A lone tyrosine lies among leucines and a phenylalanine on the helices of our target site, a histidine kinase surface from Catenovulum that also takes in a short loop. The binder is a nanobody, with three variable loops (CDR1, CDR2 and CDR3) on a supporting framework.

The target sequence is: MVIDKADALERLAGNEQLFVMLVNKFTDQYKNSTQEVANLVSSGQLKDAAVLVHSIKGAAGNLSMIELYNHAKALEAELRAENTAVDSMLTDFSQALQAVIDETSSW

The starting nanobody is: QVQLVESGGGLVQAGGTLKLSCAASGSTSGILLYAWYRQAPGKQRELVASILSGEVRGYADSVKGRFTISKDNAENTLYLRMNSLKPEDTAVYYCKAAEIIGFDITDYWGQGTQVTVSS

Predicted structure:
């Protein structure tokens, strides 16, 4: 499930316009984050990569972006463990983020 | 920290009126969302009505036309005026406030006030 809209709306007391505004703010802010994380990893800046992924994880959790949250959580854990062999997790994270962008593009 | 204290509940006969109050205190300037929820025995908590940024956003279908949500900004108090009360309105009523900063959502809940509507 890309976004559990019902769960998010319950948390926001049914305020769909607020939810849409927050989701649009999210996609505007993070649309290039796959490339930014990949660049940080390739340059050895694993702490900075983990901080960025952590931010995306927190926002995804609050906005009920279930798959993105789970992939961000897994990727963050490996980056904080200073593992550089994260290509498949980066791919999973990238696909999950793109799925959010694609699903919400007409919102 | 935000603290919410509900009052105004009680026992009332069907067809009656009650007005619930929720006094908000503490650092309330960042609160965007105020709402009333209710929970009947053995039921899940449900949204009753909400105000976002000072504007009423909606009512549950079961209370439309009977309940009115409002907020007095000078007294920092949220109200729920309940008219034409029915036995199915019997529940604990909870005040909720939400602070939204960036993508962080922090909820504050009151302790609840009992409303009992007798037939």
């Amino acid at each position: 499930m890309v976004i559990d809209k019902a769960d998010a709306l319950e948390r926001l007391a049914g305020n769909e316009q607020l939810f849409v505004m927050l989701v649009n703010k999210f996609t505007d802010q993070y649309k290039n984050s796959t490339q930014e994380v990949a660049n940080l990893v390739s340059s050895g800046q694993l702490k900075d990569a983990a901080v960025l992924v952590h931010s995306i994880k927190g926002a995804a959790g609050n906005l009920s972006m279930i798959e993105l949250y789970n992939h961000a959580k897994a990727l963050e854990a490996e980056l904080r463990a200073e593992n550089t062999a994260v290509d498949s997790m980066l791919t999973d994270f990238s696909q999950a983020l793109q799925a959010v962008i694609d699903e919400t593009s007409s919102w | 920290q935000v603290q919410l204290v509900e009052s105004g509940g009680g026992l009332v006969q069907a067809g009656g009126t009650l007005k619930l109050s929720c006094a908000a205190s503490g650092s309330t300037s960042g609160i965007l969302l105020y709402a009333w929820y209710r929970q009947a025995p053995g039921k899940q908590r449900e949204l009753v009505a909400s105000i976002l940024s000072g504007e009423v956003r909606g009512y549950a279908d079961s209370v439309k036309g009977r309940f009115t949500i409002s907020k007095d900004n000078a007294e920092n108090t949220l109200y729920l005026r309940m008219n034409s009360l029915k036995p199915e309105d019997t529940a604990v009523y909870y005040c909720k406030a939400a602070e939204i900063i960036g993508f962080d959502i922090t909820d504050y809940w009151g302790q609840g006030t009992q409303v009992t509507v007798s037939s």

Positions are counted straight along each chain, without antibody numbering. Every structure and binding outcome here is computed, and none is measured. Each mutant makes one swap in the working design, meaning the best so far, and is compared with it.

What does S to D at position 29, in CDR1, do to the interaction? Nothing notable, according to the prediction. Neither the serine nor the aspartate keeps steady contact with the target, so the new negative charge probably has little to act on. The working design keeps S29.

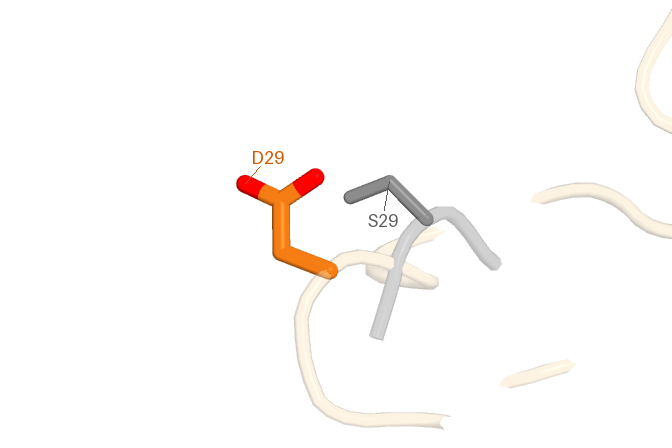
S to D at position 29, with the old side chain gray and the new one orange; target residues, blue in these close-ups, are too distant to be drawn. The close-ups each come from a single predicted structure, whose polar contacts are dashed; the text counts only contacts that most of the models share.

True or false: with F to K at position 103, in CDR3, the nanobody binds about as well as before? False; predicted binding is worse. F103 nestles against the target's K25, F26, Y30, A59 and L63, and its backbone hydrogen-bonds to N62. With lysine, no reliable binding arrangement emerges. A flexible, charged side chain is likely a poor replacement for a ring in this mostly greasy pocket.

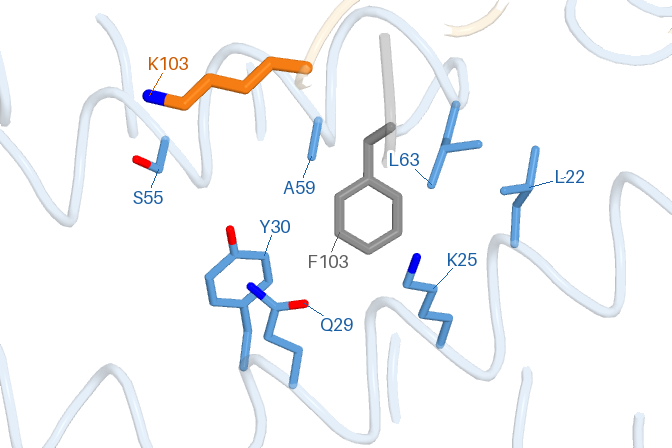
F to K at position 103, laid onto the earlier pose, near target K25, Y30, A59 and L63.

Would G to P at position 102, next door, make a stronger or weaker binder? Weaker, in the model. The glycine only grazes the target's L22 and K25, yet the proline mutant cannot be placed with confidence. Proline restricts the backbone and lacks an amide hydrogen, so it may disturb the turn that presents F103.

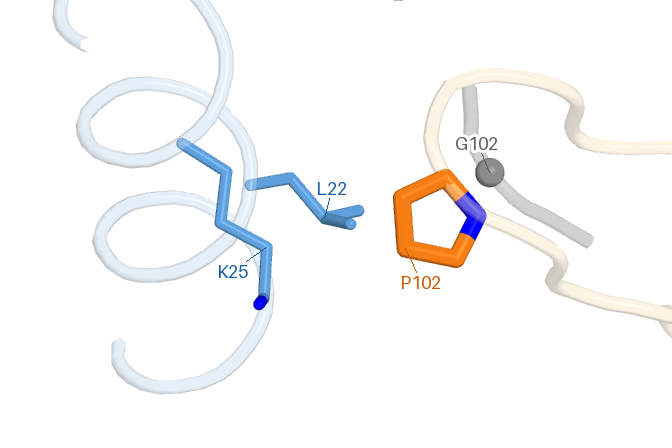
G to P at position 102, beside target L22 and K25.

How does I to G at position 105, also in CDR3, affect the interaction? It is predicted to loosen it. The isoleucine rests against the target's R11 and N62, while the glycine mutant has no dependable pose. Removing the side chain presumably costs that packing and may leave the loop floppier.

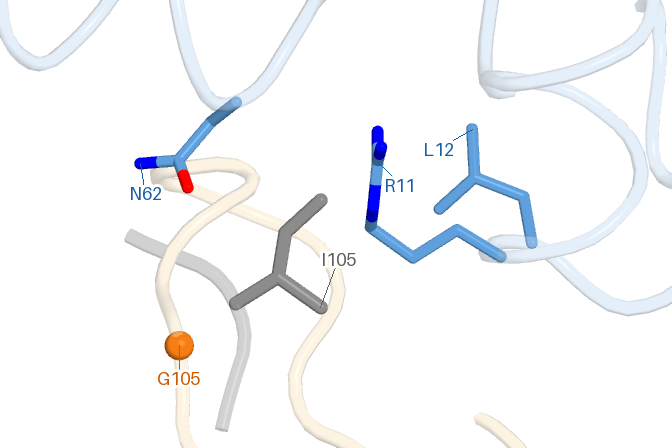
I to G at position 105, laid onto the earlier pose, with target R11, L12 and N62.

Is it true that A to E at position 35, in CDR1, leaves binding about equal? No, the mutant is expected to bind worse. The alanine just brushes the target's A13, and with glutamate the modelled complex becomes uncertain. A long, charged side chain may be hard to accommodate beside that nonpolar residue.

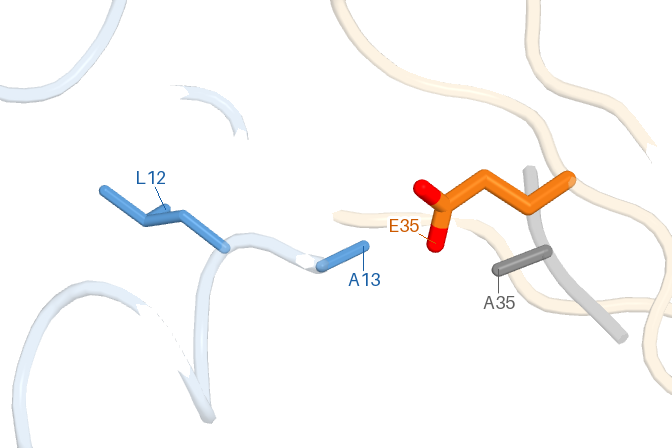
A to E at position 35, near target L12 and A13.

Stronger or weaker with G to N at position 54, in CDR2? Neither; the prediction is comparable. Neither residue steadily touches the target. Elsewhere, binder L33 and I100 gain target L18 and I105 gains L12, while L33 leaves A13 and the framework's Y37 loses its hydrogen bond to the target's E10 backbone. This reshuffling brings no clear advantage, so G54 stays.

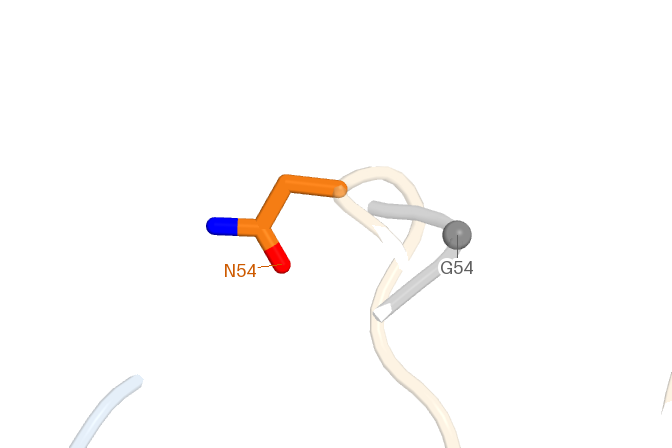
G to N at position 54, with the old binder laid onto the new pose and no target residue close enough to draw.

What happens with S to K at position 50, in CDR2? The modelled interaction holds about steady. Serine skims the target's A13 and N15, whereas lysine packs against A13 and hydrogen-bonds to the backbone of A13 and G14. Binder I100 and I105 gain packing too, but Y37 loses its bond. The cost of pulling a charge out of water may offset the gains, and S50 remains.

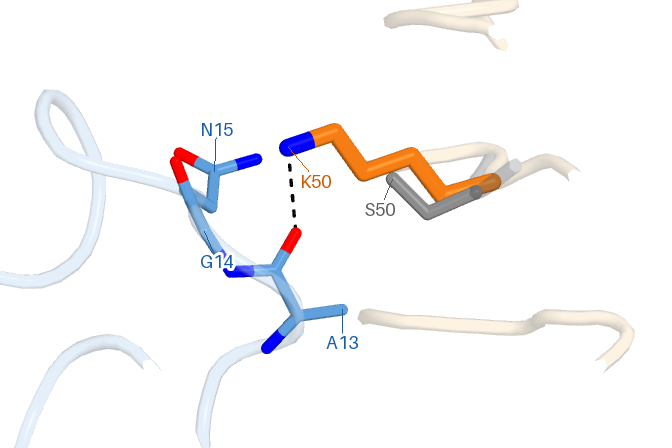
S to K at position 50, facing target A13, G14 and N15.

Does I to Y at position 100, in CDR3, bind about as well as the working design? It does not; computed binding is worse. The isoleucine sits lightly against the target's L12, L18 and L22, and the tyrosine mutant yields no trustworthy pose. A rigid ring tipped with a hydroxyl may be too large or too polar for this cluster of leucines.

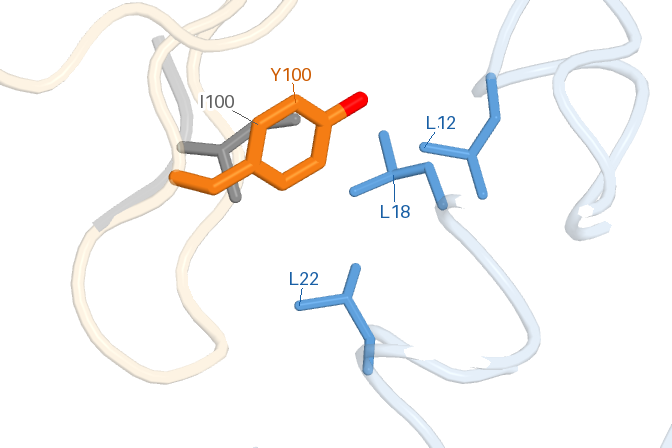
I to Y at position 100, among target L12, L18 and L22.

Would you call A to N at position 35 stronger or weaker? Neither, by prediction, so A35 is retained. Like alanine, asparagine only brushes the target's A13. Binder I100 and I105 gain packing, while L33 leaves A13 and Y37 and K96 lose their hydrogen bonds to the target backbone. Since asparagine is tolerated, glutamate's trouble here was probably charge or length more than polarity.

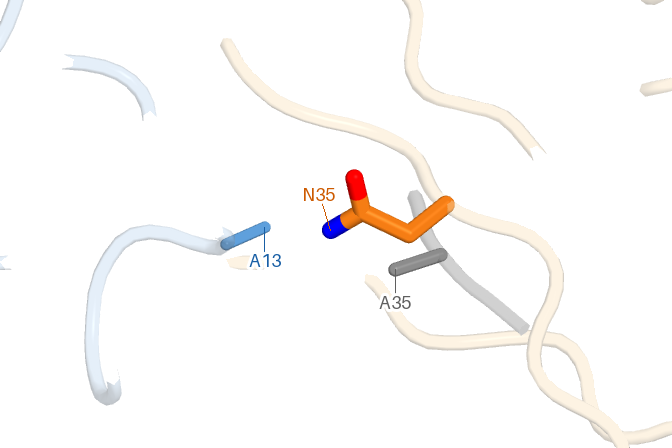
A to N at position 35, next to target A13.

What does S to W at position 50 do to the interaction? Little, in the model. Tryptophan leans on the target's N15, which serine only skimmed. Binder L33 trades L12 and A13 for L18, L52 gains Q17, I100 gains L18, and Y37 loses its bond. The position seems to accept very different side chains without rewarding them, and serine stays.

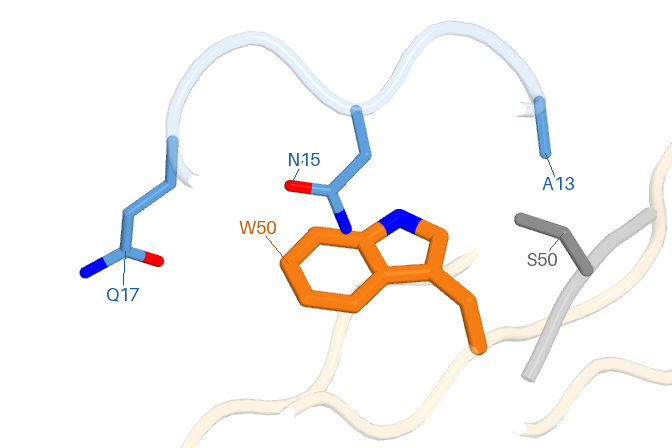
S to W at position 50, with target A13, N15 and Q17.

True or false: F to E at position 103 binds about as well as the working design? False; it is predicted to bind worse. Where phenylalanine fills the pocket by the target's F26, Y30 and L63, glutamate gives no convincing pose, despite the target's positive K25 nearby. Both charges have now fared poorly, which suggests the pocket needs nonpolar bulk.

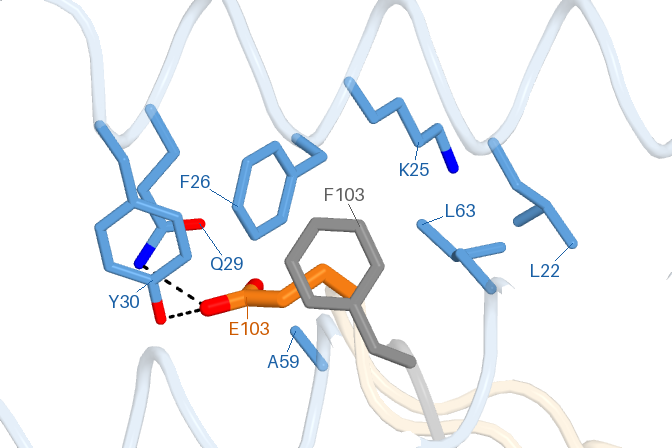
F to E at position 103, near target K25, F26, Y30 and L63.

Does A to L at position 98, in CDR3, give a stronger or weaker binder? Far stronger, the prediction says, and this mutant becomes the working design. Alanine has no steady contact, but leucine reaches the target's L12. Binder I105 joins it there, I100 gains L18, and L33 moves from L12 to N15. Y37 and K96 lose their hydrogen bonds to the backbone of target E10 and R11. The likely gain is a nonpolar gap filled beside L12.

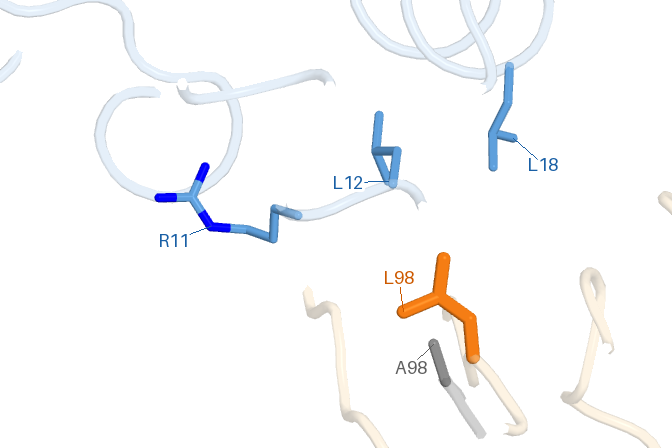
A to L at position 98, with target R11, L12 and L18.

How does the interaction respond to L to A at position 33, in CDR1? It holds, as far as the prediction can tell. Leucine lies against the target's A13 and N15, while alanine only grazes N15. That packing apparently contributes little in this design, though with nothing gained, L33 stays.

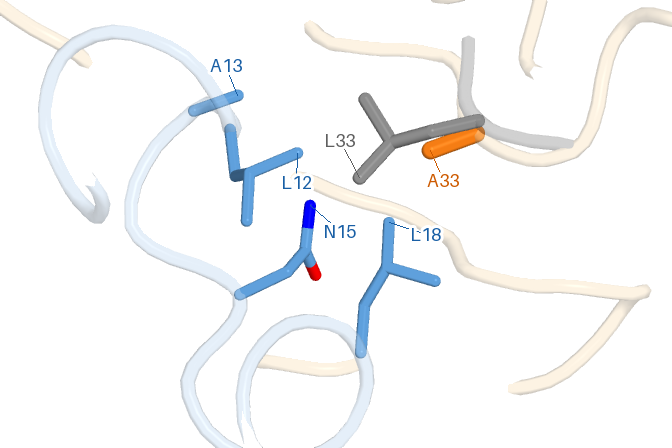
L to A at position 33, near target L12, A13, N15 and L18.

Is binding about equal after L to F at position 98? No, modelled binding is worse, and L98 is kept. The ring touches the target's R11 and A13 as well as L12, and binder L33 shifts from A13 to L12. However, binder I105 loses its hold on R11 and N62. Phenylalanine may overfill a space that suits leucine and push that neighbor aside.

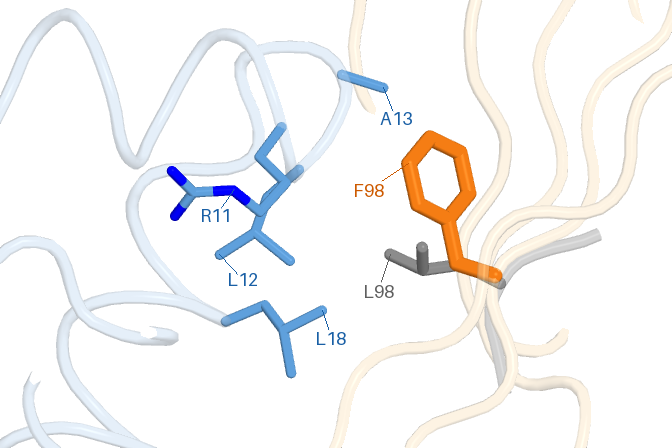
L to F at position 98, against target R11, L12 and A13.

Would I to F at position 105 be stronger or weaker? Neither; expected binding is comparable, so I105 remains. Phenylalanine keeps isoleucine's contacts with the target's R11, L12 and N62 and adds L22, while binder L33 lets go of N15. Taken with the glycine mutant, this suggests the position needs a substantial nonpolar side chain but is relaxed about its shape.

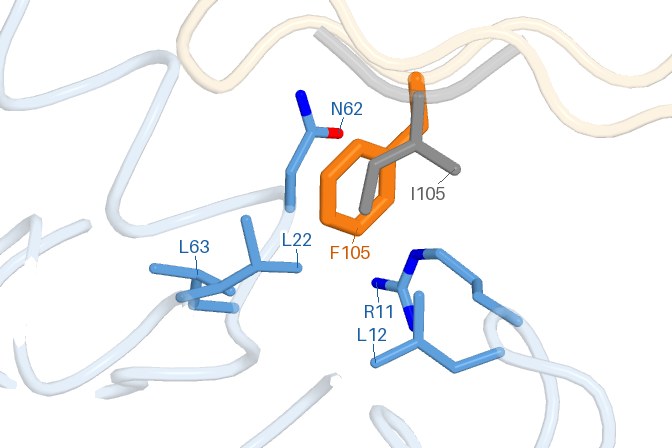
I to F at position 105, with target R11, L12, L22 and N62.

What does L to N at position 52, in CDR2, do to the interaction? It tightens it in the model, and the swap joins L98 in the working design. Leucine packs against the target's L18, whereas asparagine only lightly meets N15 and Q17, and binder R57 loses a hydrogen bond to Q17. These contacts do not explain the gain, though a small neutral amide may suit this polar edge.

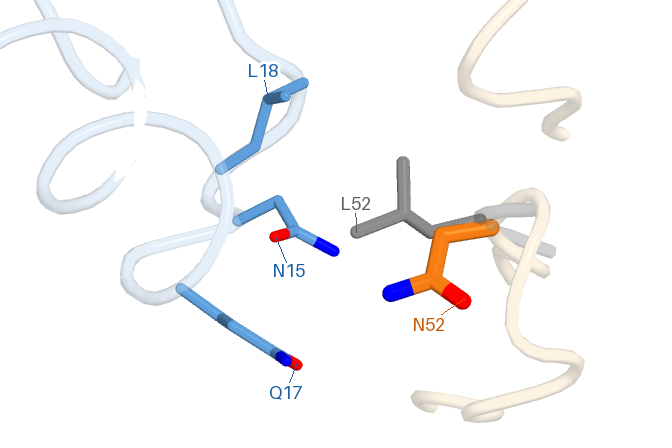
L to N at position 52, beside target N15, Q17 and L18.

True or false: N to E at position 52 leaves binding much as it is? False; predicted binding is far worse, so N52 stays. Glutamate turns a light touch on the target's N15 and Q17 into a hydrogen bond to N15, and binder Y37 and K96 regain their bonds to the target backbone. The contacts alone do not account for the drop. Both neutral residues fare better here, so a poorly compensated negative charge is a plausible cause.

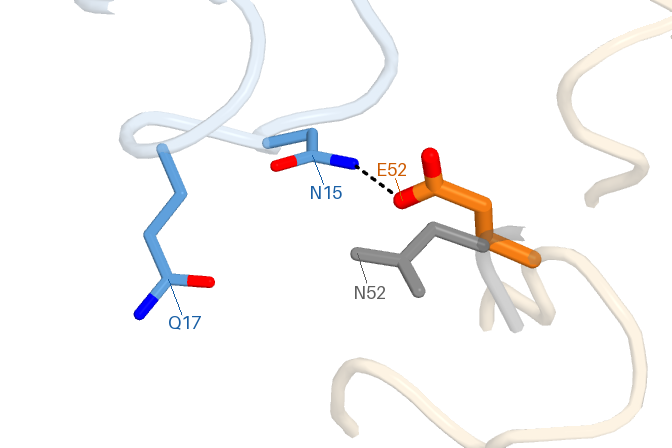
N to E at position 52, facing target N15 and Q17.

Stronger or weaker with F to N at position 103? Far weaker, as computed. Asparagine keeps the backbone hydrogen bond to the target's N62 and adds a bond to Q29, but the ring's packing against K25, F26, Y30, A59 and L63 is gone. New hydrogen bonds from binder Y37, K96 and I105 do not make up for it. Even without a charge, a polar residue seems unable to stand in for the ring.

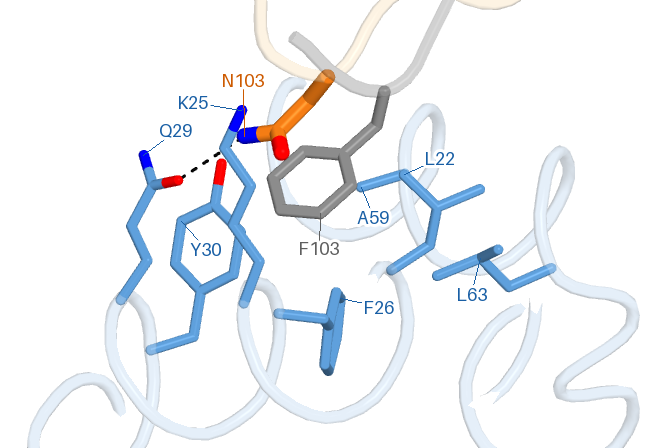
F to N at position 103, with target F26, Q29, Y30 and L63.

What does G to V at position 58, in CDR2, do to the interaction? It is predicted to tighten it greatly, and the swap is carried forward. Glycine has no steady contact, while valine settles against G14 and N15 in the target's loop. Binder S50 now packs against A13 and hydrogen-bonds to its backbone, and N52 bonds to Q17. Valine probably covers the exposed loop, and may also stiffen its own strand so that these neighbors line up.

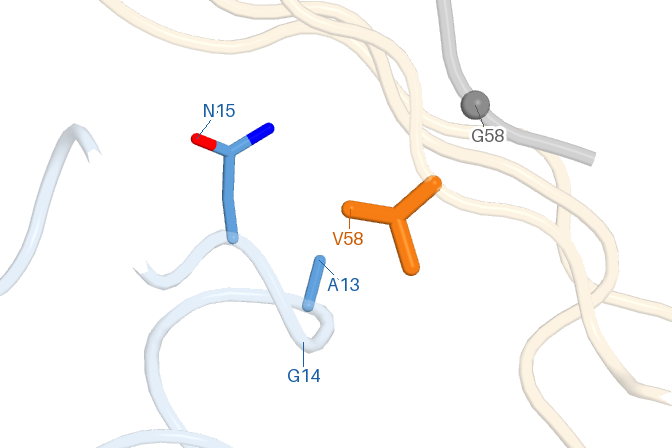
G to V at position 58, by target A13, G14 and N15.

The best design overall carries A to L at position 98, L to N at position 52 and G to V at position 58. It has a confidently modelled interface and is predicted to bind far better than the starting nanobody.

Its sequence is: QVQLVESGGGLVQAGGTLKLSCAASGSTSGILLYAWYRQAPGKQRELVASINSGEVRVYADSVKGRFTISKDNAENTLYLRMNSLKPEDTAVYYCKALEIIGFDITDYWGQGTQVTVSS

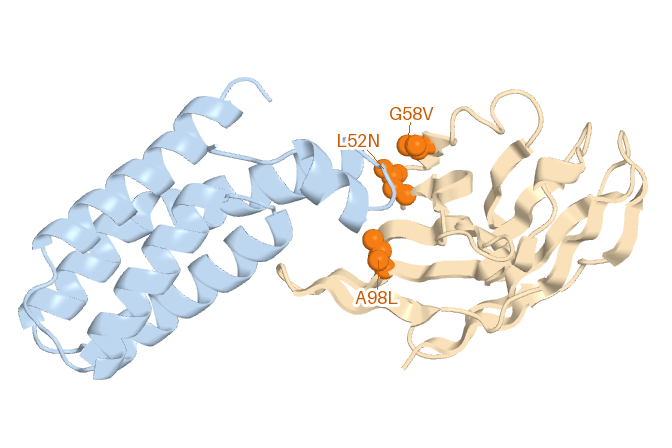
The whole final complex, with the target pale blue, the binder pale orange and the side chains that differ from the start as orange spheres.

So what does this target want? On its helices, the predictions favor well-fitted nonpolar side chains from CDR3. That means phenylalanine at binder position 103 for the pocket around target F26, Y30, A59 and L63, leucine at 98 against L12, isoleucine at 100 against L18 and L22, and isoleucine or phenylalanine at 105 by R11 and N62. Glycine suits 102, where the final model has a backbone hydrogen bond to target K25.

Around the target's loop, the predictions favor compact, neutral residues from CDR2: valine at 58 against G14 and N15, and asparagine at 52, which ends up hydrogen-bonding to N15 and Q17. Binder positions 29, 33, 50 and 54 look forgiving for the swaps tried.

They disfavor charged or polar residues at 103, glutamate at 35 or 52, phenylalanine at 98, tyrosine at 100, proline at 102 and glycine at 105. Extra hydrogen bonds are a poor guide by themselves, since they also appear in mutants predicted to bind far worse. The largest predicted gains come from placing a modest nonpolar side chain where the binder had no steady contact but the target was within reach.